Mutations in an antibody Fv modelled against a clan AA aspartic protease

The starting design was an antibody Fv that sat against strands and an adjoining loop of a clan AA aspartic protease from Cyanobacteriota. All structures and binding outcomes here were computed, and none was measured.

Target sequence: MIHGVVNLRREATLSLVVGNYSSGQREFINTVIDTGFDGFLSLPSEIITRLGLPWTISNPATLGDGSEVLFDFYTATVIWDGQYREVDIAASETEPLLGMAMLYGYRLQVDNVEGGIVEIKAL

Starting design: VH: QVQLVQSGAEVKKPGASVKVSCKASGYTFTKHHINWVRQAPGQGLEWMGWINPKDGATDYAQKVQGRVTMTADTSTSTAYMDLRSLRSDDTAVYYCARLLLISNLGDEDVWGQGTTVTVSS VL: DIVMTQTPLSLSVTPGQPASISCKSSQSSWIIENNAVRYWYLQKPGQPPQLLIYELSKRASGVPDRFSGSGSGTDFTLKISRVEAEDVGIYYCMQDILGLPTFGQGTKVEIK

Predicted starting complex, target first:
């Protein structure tokens, strides 16, 4: 079971550790859950550089508004549902986003009020 | 066969330093962190820190921050833990370990045999 | 500081009977629930620790299926379905947050 909270801006948020597994560099990242984003995570370039994340590829990704944009992708390690998971990171200057690829196989439940509970549970 | 072999027992006085060695074999030394864990007599396990032999990066437990230095010599596949300003409560068995925490290549958890360090006035 | 509390601290078991050891993290926030990886170790007398369970419920290589791990939130449990003489030793839980491990204080298991 994974937990998050609805913030004052009415965004469902989730904090997770993102790391460079080989170096051990890691950082808590507060993400906004975006069901319109089809990737795993997006991070601004400052965080990607700070963690030393290795570049993987340039590929299209779909944003919350439905547009497709070419992104640089990087590789990071996260802890998801009590397990290590290697995931793709899309480089974007927006707030960190958590997308549908991360949520695949999980139920997302949001008590959509200020300070409301976000729950993510394996199906 | 993956193996970690540590240096022998040490007896020290308060205020001295100790340097424990941990020689790795059976795997690519630079691909895995080496963790150090100690165990005082009759007590539990206490994590002290890790070193990444590839680039020398380290992270130390708060309790020993400022008194410990961890290093690695890639030419000999040997990690070292240097603990300074020893106190009687540093008396412990010191283990090096390749923990299944931050490993790029394996799922094997490997511990050295332990090194007894005794600090007595 | 994170403190990992094990219950019980000592356990005396008749051979063939089940045993259960609990571990609780002092942090009760979603930070732990979201970002913790949980482990169990056995330290047999005179030996270094050996891994039993990783990633909450996965058995390490060579560990018998009588050992099982489970848990949720800040709490996780090791169960031994039938304790054998070779299972004697001190059991440690451990929690890792991407390379920052914390051990519990240990549970001594003896045969009665």
């Amino acid at each position: 079971m994974i937990h998050g909270v609805v913030n004052l801006r009415r965004e469902a948020t989730l904090s997770l550790v993102v790391g460079n597994y080989s170096s051990g560099q890691r950082e808590f990242i507060n993400t906004v859950i975006d069901t319109g984003f089809d990737g795993f995570l997006s991070l601004p370039s400052e965080i990607i550089t700070r963690l030393g994340l290795p570049w993987t590829i340039s590929n299209p990704a779909t944003l919350g508004d439905g547009s497709e944009v070419l992104f640089d992708f990087y590789t990071a390690t996260v802890i998801w549902d009590g397990q290590y998971r290697e995931v793709d990171i899309a480089a974007s200057e927006t707030e960190p986003l958590l997308g549908m690829a991360m949520l695949y196989g999980y139920r997302l439940q949001v008590d959509n009020v200020e300070g409301g509970i976000v729950e993510i549970k394996a199906l | 066969q993956v193996q970690l072999v540590q240096s022998g027992a040490e007896v020290k006085k308060p205020g001295a330093s100790v340097k424990v060695s941990c020689k790795a074999s059976g795997y690519t030394f630079t691909k895995h962190h080496i963790n150090w864990v100690r165990q005082a007599p009759g007590q539990g396990l206490e994590w002290m820190g890790w070193i990444n032999p590839k680039d020398g990066a380290t992270d130390y437990a708060q309790k020993v921050q400022g008194r410990v230095t961890m290093t690695a010599d890639t030419s000999t596949s040997t990690a070292y833990m240097d603990l300074r300003s020893l106190r009687s409560d540093d008396t412990a068995v010191y283990y090096c370990a390749r923990l299944l925490l931050i490993s790029n290549l394996g799922d094997e958890d490997v511990w050295g045999q332990g090194t007894t360090v005794t600090v007595s006035s | 500081d994170i403190v990992m509390t094990q219950t019980p601290l000592s356990l005396s078991v008749t051979p063939g009977q089940p045993a259960s050891i609990s571990c609780k993290s002092s942090q009760s926030s979603w930070i732990i629930e979201n970002n913790a990886v949980r482990y169990w170790y056995l330290q047999k007398p005179g030996q270094p620790p050996q891994l039993l369970i990783y990633e909450l419920s996965k058995r390490a290589s060579g560990v018998p299926d009588r050992f099982s791990g489970s848990g949720s939130g800040t709490d996780f449990t090791l169960k031994i379905s039938r304790v054998e003489a070779e299972d004697v030793g001190i059991y440690y839980c451990m929690q890792d947050i991407l390379g920052l491990p914390t051990f519990g204080q240990g549970t001594k298991v003896e045969i009665k």

Binder residues are marked HC (heavy chain) or LC (light chain), unmarked residues are the target's, and numbering is sequential along each chain. CDR-L1 lay along target I2, H3, S15 to V17 and F28, and reached I79 and Y84. CDR-L2 touched Q83, CDR-L3 met V17, R26 and Y84, and CDR-H3 contacted Y21 and Y84. Each mutant was compared with the parent sequence, the best design up to that point, which changed only when a mutant improved on it.

The predicted effect of HC H33→F with LC E55→L was strongly unfavorable. HC H33 in CDR-H1 had grazed target S23 and G24, and LC E55 in CDR-L2 had rested against Q83. The mutant could not be placed reliably on the target, so neither mutation could be singled out.

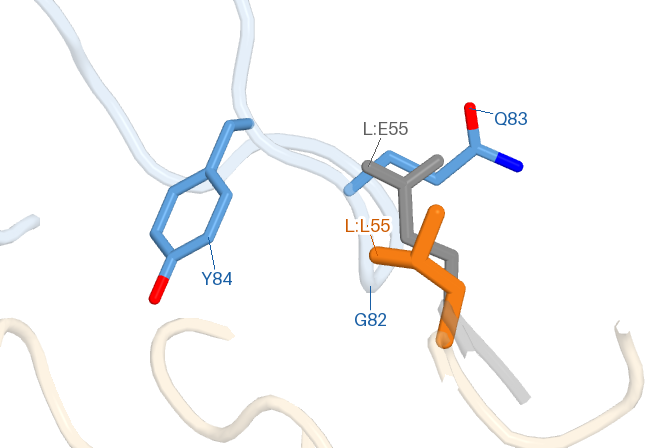
LC E55→L beside target G82, Q83 and Y84, with the old side chain gray, the new one orange and target residues blue. Only one of the repeated predictions is pictured each time, with dashes for its possible hydrogen bonds; the description keeps to bonds found in a majority of the models.

With LC G99→R, the Fv was predicted to bind about as tightly as before. The CDR-L3 glycine had no stable contact, whereas arginine lay against target Y21, hydrogen-bonded to its backbone, and bonded through its own backbone to Y84. These added contacts brought no clear benefit.

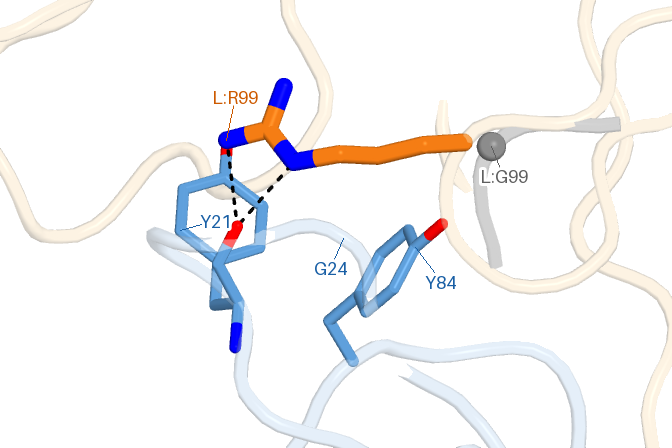
LC G99→R beside target Y21, G24 and Y84.

Introducing LC I31→E gave much tighter predicted binding, and the mutation was kept. The CDR-L1 isoleucine had packed against target F28, while glutamate found no lasting partner. Elsewhere, HC H33 and HC L101 gained contact with Y21, and LC V37 with G82. The benefit may therefore have been indirect, arising from how the Fv settled.

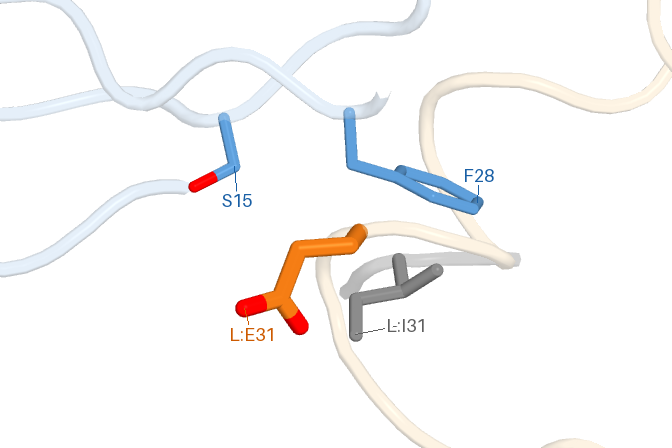
LC I31→E beside target S15 and F28.

The computed effect of LC G99→L was unfavorable. Glycine had only brushed target Y21, whereas leucine leaned on R26 and the Fv shifted. Despite new contacts with Y21 and Y84, HC D59 lost its salt bridge to R26, HC W50 left G24 and HC H33 left Y21, losses that plausibly outweighed the gains.

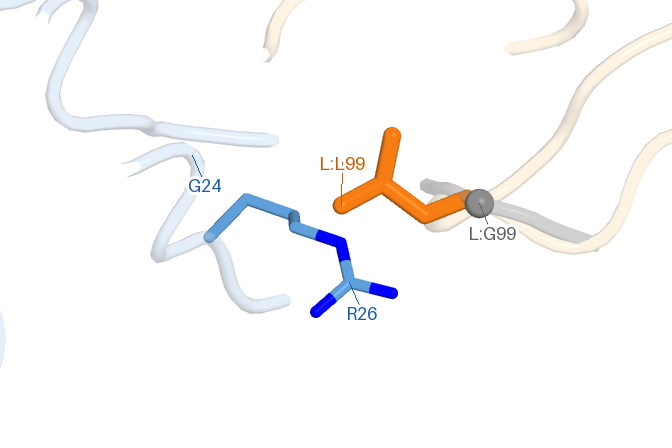
LC G99→L beside target G24 and R26, with the parent overlaid on the mutant's pose.

With HC S103→G, modelled binding stayed about the same. The CDR-H3 serine had no regular partner, while the glycine backbone hydrogen-bonded to target Y21. HC L105 gained packing on Y21 as HC H33 and HC L101 lost it, suggesting an even trade.

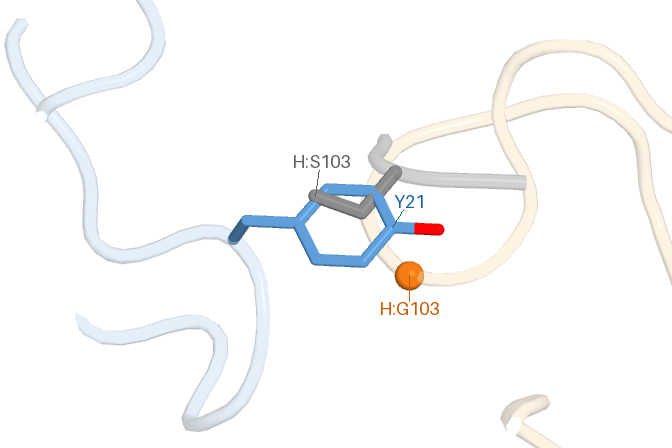
HC S103→G beside target Y21, with the parent overlaid on the mutant's pose.

Introducing LC L98→I gave much looser predicted binding. This CDR-L3 leucine had covered a largely hydrophobic patch formed by target V17, V18, R26, T77, I79 and Y84. Isoleucine met V17, R26, E27 and F28 in a different binding pose. Branching next to the backbone probably fitted the patch poorly.

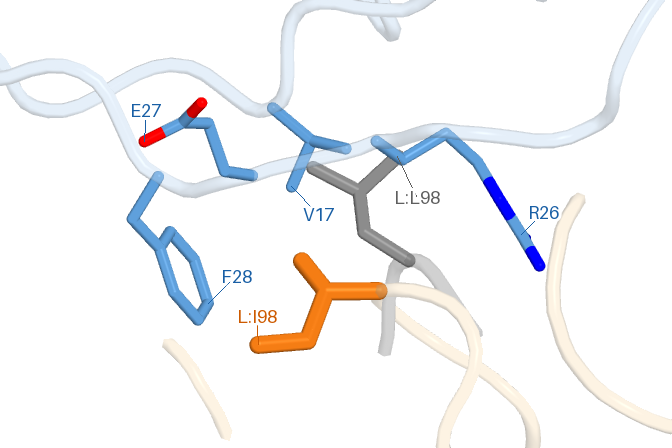
LC L98→I beside target V17, R26, E27 and F28, with the parent overlaid on the mutant's pose.

For HC L101→V, the predicted effect was unfavorable. The CDR-H3 leucine had spanned target Y21 and Y84, but valine reached only Y21, apparently being too short to bridge the rings. LC L98 also lost contact with V18.

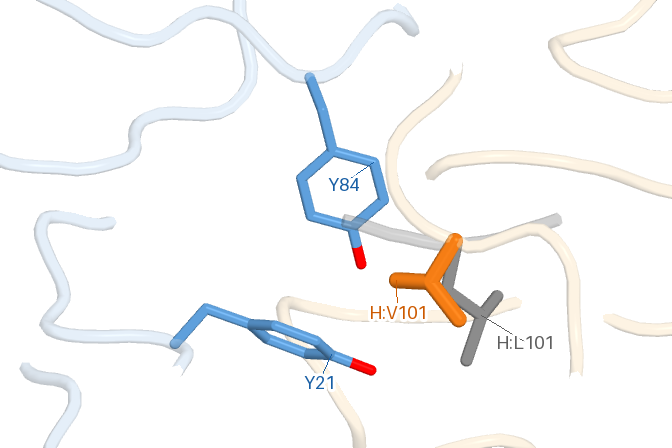
HC L101→V beside target Y21 and Y84.

With LC D96→L, the Fv was expected to bind far less tightly. The CDR-L3 aspartate had hydrogen-bonded to target Y84, which the nonpolar leucine merely skimmed. The Fv shifted, losing HC contacts with Y21, G24 and R26, so the bond may have helped position the wider interface.

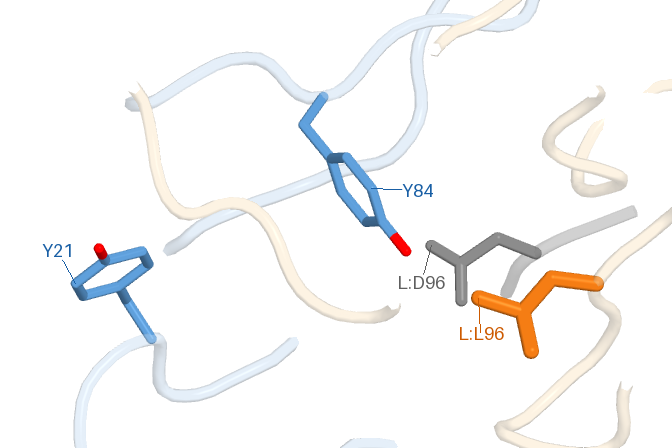
LC D96→L beside target Y21 and Y84.

Introducing HC I102→D with LC V37→L greatly weakened computed binding. HC I102 in CDR-H3 had packed against target Y21, T77 and Y84, of which aspartate kept only Y84. In CDR-L1, LC L37 retained the valine's contacts with I79, G82 and Y84 but lost Q83. A charge among nonpolar groups, the leucine's different shape, or both could have been responsible.

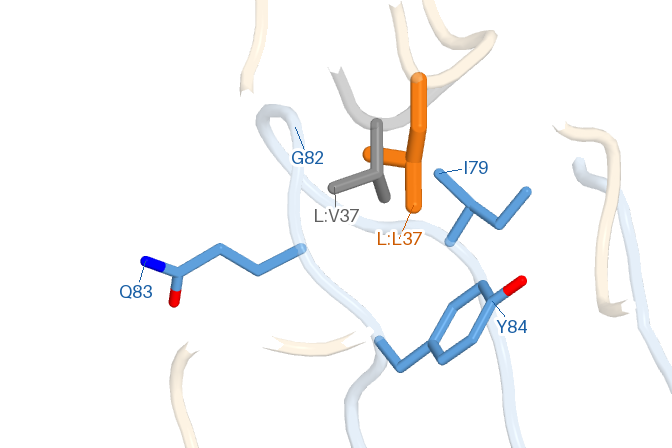
LC V37→L beside target I79, G82, Q83 and Y84.

The modelled effect of LC E33→Y was unfavorable. The CDR-L1 glutamate had hydrogen-bonded to target H3, which tyrosine scarcely reached. HC L101 also left Y21 and LC L98 left V18, so the cost may have extended beyond the missing bond.

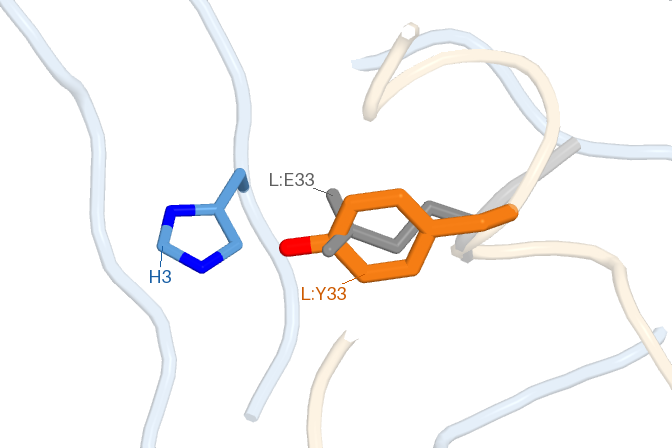
LC E33→Y beside target H3.

With HC D55→N and LC G99→L together, the Fv was predicted to bind more tightly, and both entered the parent sequence. In CDR-H2, aspartate had hardly met target S22, whereas asparagine, whose amide can donate as well as accept hydrogen bonds, bonded to its side chain and backbone. LC L99 now packed against Y21 and made a backbone hydrogen bond to Y84. Since LC G99→L alone had been unfavorable, the asparagine presumably helped the leucine settle differently, although it was never tested by itself.

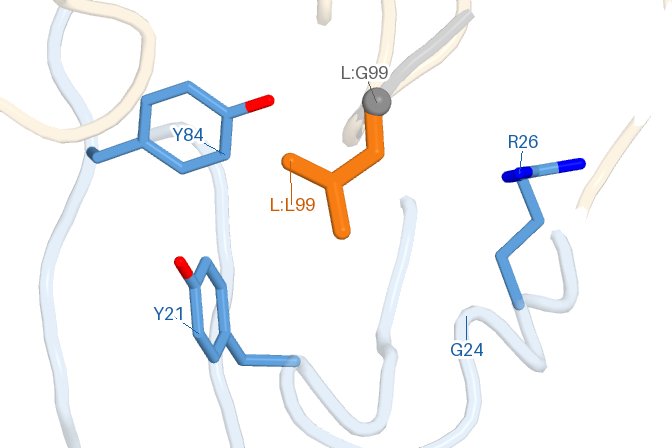
LC G99→L beside target Y21, G24, R26 and Y84.

Introducing LC L99→M left predicted binding essentially steady. Methionine reproduced the packing on target Y21 and the backbone bond to Y84, as might be expected of a similarly sized hydrophobic residue. Leucine was retained.

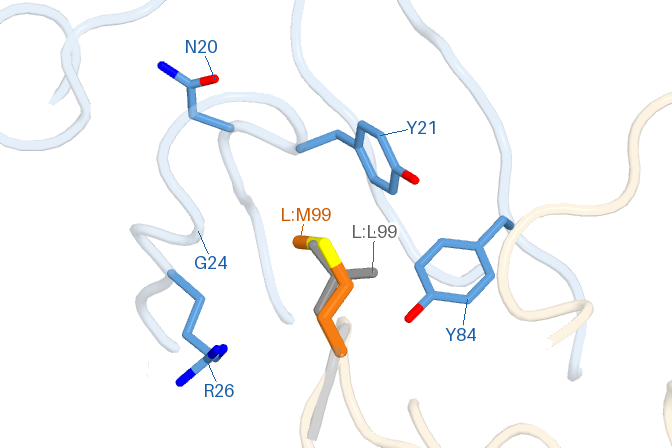
LC L99→M beside target N20, Y21, G24, R26 and Y84.

For HC H32→L with HC W50→Y, the computed effect was unfavorable. The CDR-H1 leucine lost the histidine's faint contact with target Y21. In CDR-H2, tryptophan had rested on G24, while the smaller tyrosine only grazed R26. Hydrogen bonds from HC H33 to Y21 and from HC N55 to the S22 backbone also disappeared, suggesting a poorer fit to this loop that could not be assigned to either mutation.

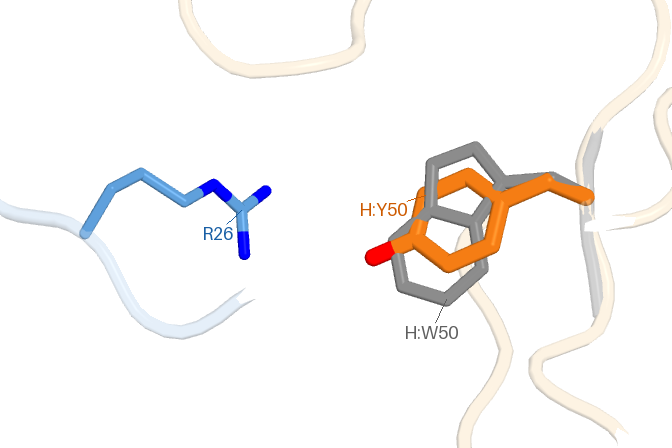
HC W50→Y beside target R26, with the parent overlaid on the mutant's pose.

With LC V37→L alone, the Fv was predicted to bind far less tightly. Valine had nestled against target I79, G82 and Y84, and the mutant gave no dependable pose to inspect. This mutation may thus have contributed to the earlier loss alongside HC I102→D.

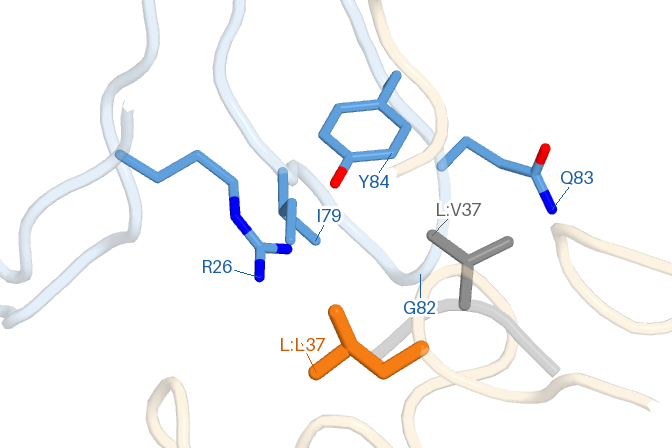
LC V37→L beside target R26, I79, G82, Q83 and Y84.

Introducing LC V37→I left modelled binding about level. Isoleucine kept the valine's contacts and added target Q83, although backbone bonds to Y21 and Y84 were lost elsewhere. Unlike leucine, valine and isoleucine both branch at the β-carbon, so shape seemed to matter more here than size.

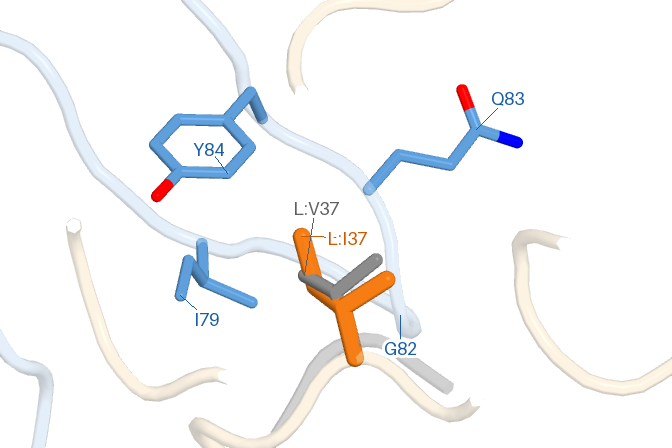
LC V37→I beside target I79, G82, Q83 and Y84.

The predicted effect of LC D96→F was strongly unfavorable. Phenylalanine packed against target Y84 in place of the aspartate's hydrogen bond, and extra packing by HC L101 did not compensate. As with leucine at this position, nonpolar bulk appeared a poor substitute for a polar partner to the tyrosine.

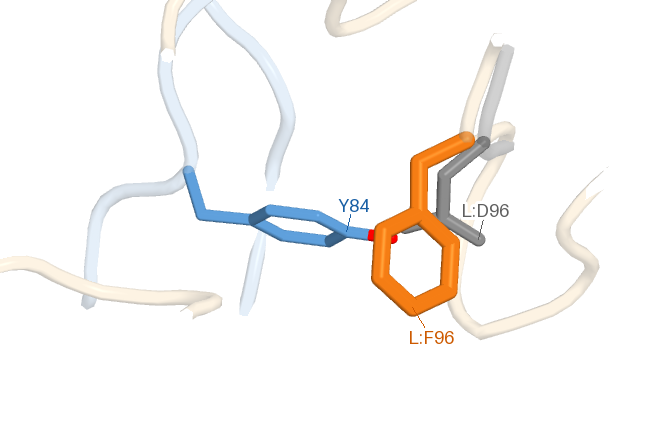
LC D96→F beside target Y84.

With LC L98→F, the Fv was computed to bind more tightly, and the mutation was kept. Phenylalanine preserved the leucine's packing on target V17, G19 and R26 and its backbone bonds to R26 and Y84. It gave up V18 but added packing on N20, T77 and Y84. The broad ring, which like leucine lacks isoleucine's β-branch, probably filled the patch more completely.

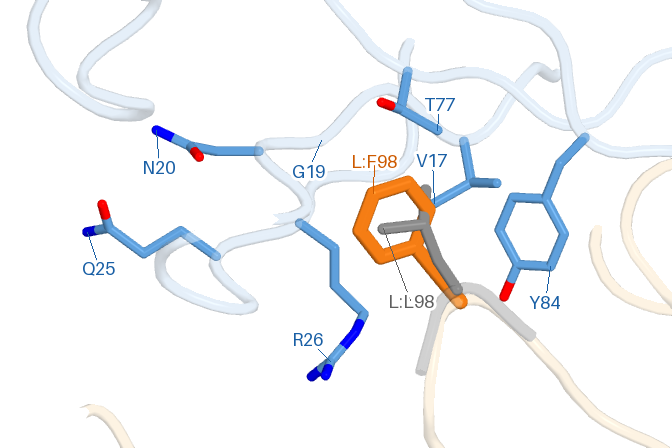
LC L98→F beside target V17, G19, N20, Q25, R26, T77 and Y84.

The best design carried HC D55→N, LC I31→E, LC L98→F and LC L99 in place of glycine. It was predicted to bind far better than the starting design, and its interface was modelled with confidence.

Final design: VH: QVQLVQSGAEVKKPGASVKVSCKASGYTFTKHHINWVRQAPGQGLEWMGWINPKNGATDYAQKVQGRVTMTADTSTSTAYMDLRSLRSDDTAVYYCARLLLISNLGDEDVWGQGTTVTVSS VL: DIVMTQTPLSLSVTPGQPASISCKSSQSSWEIENNAVRYWYLQKPGQPPQLLIYELSKRASGVPDRFSGSGSGTDFTLKISRVEAEDVGIYYCMQDIFLLPTFGQGTKVEIK

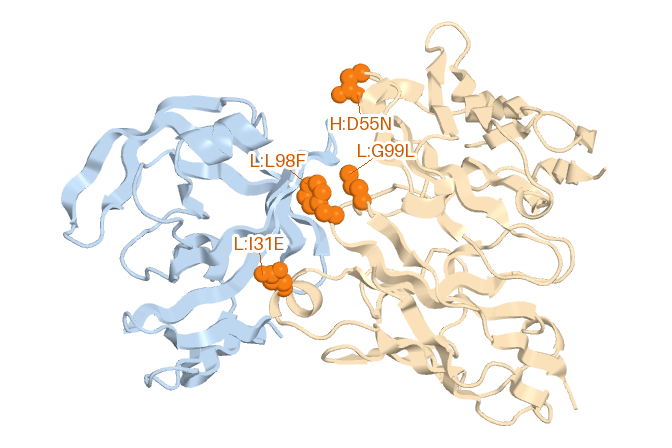
The whole final complex, with the target pale blue, the binder pale orange and side chains that differ from the start as orange spheres.

Overall, the predictions favored a binder that closely surrounded target Y84 and the neighboring strands. This meant phenylalanine at LC 98, β-branched valine or isoleucine at LC 37, and a hydrogen-bonding aspartate at LC 96. Along the target loop from Y21 to G24, they favored asparagine at HC 55 together with leucine or methionine at LC 99. The best design also retained HC H33 and HC I102 against Y21, HC W50 against G24, and the salt bridge from HC D59 to R26. In CDR-L1, LC N34 and LC N35 bonded to the target backbone, and glutamate was preferred to isoleucine at LC 31, where it finally lay against S15 and F28.

The predictions most clearly disfavored leucine at LC 37, isoleucine at LC 98 and hydrophobic residues at LC 96, with smaller penalties for valine at HC 101 and tyrosine at LC 33. They rewarded matching shape and polarity more reliably than simply adding contacts.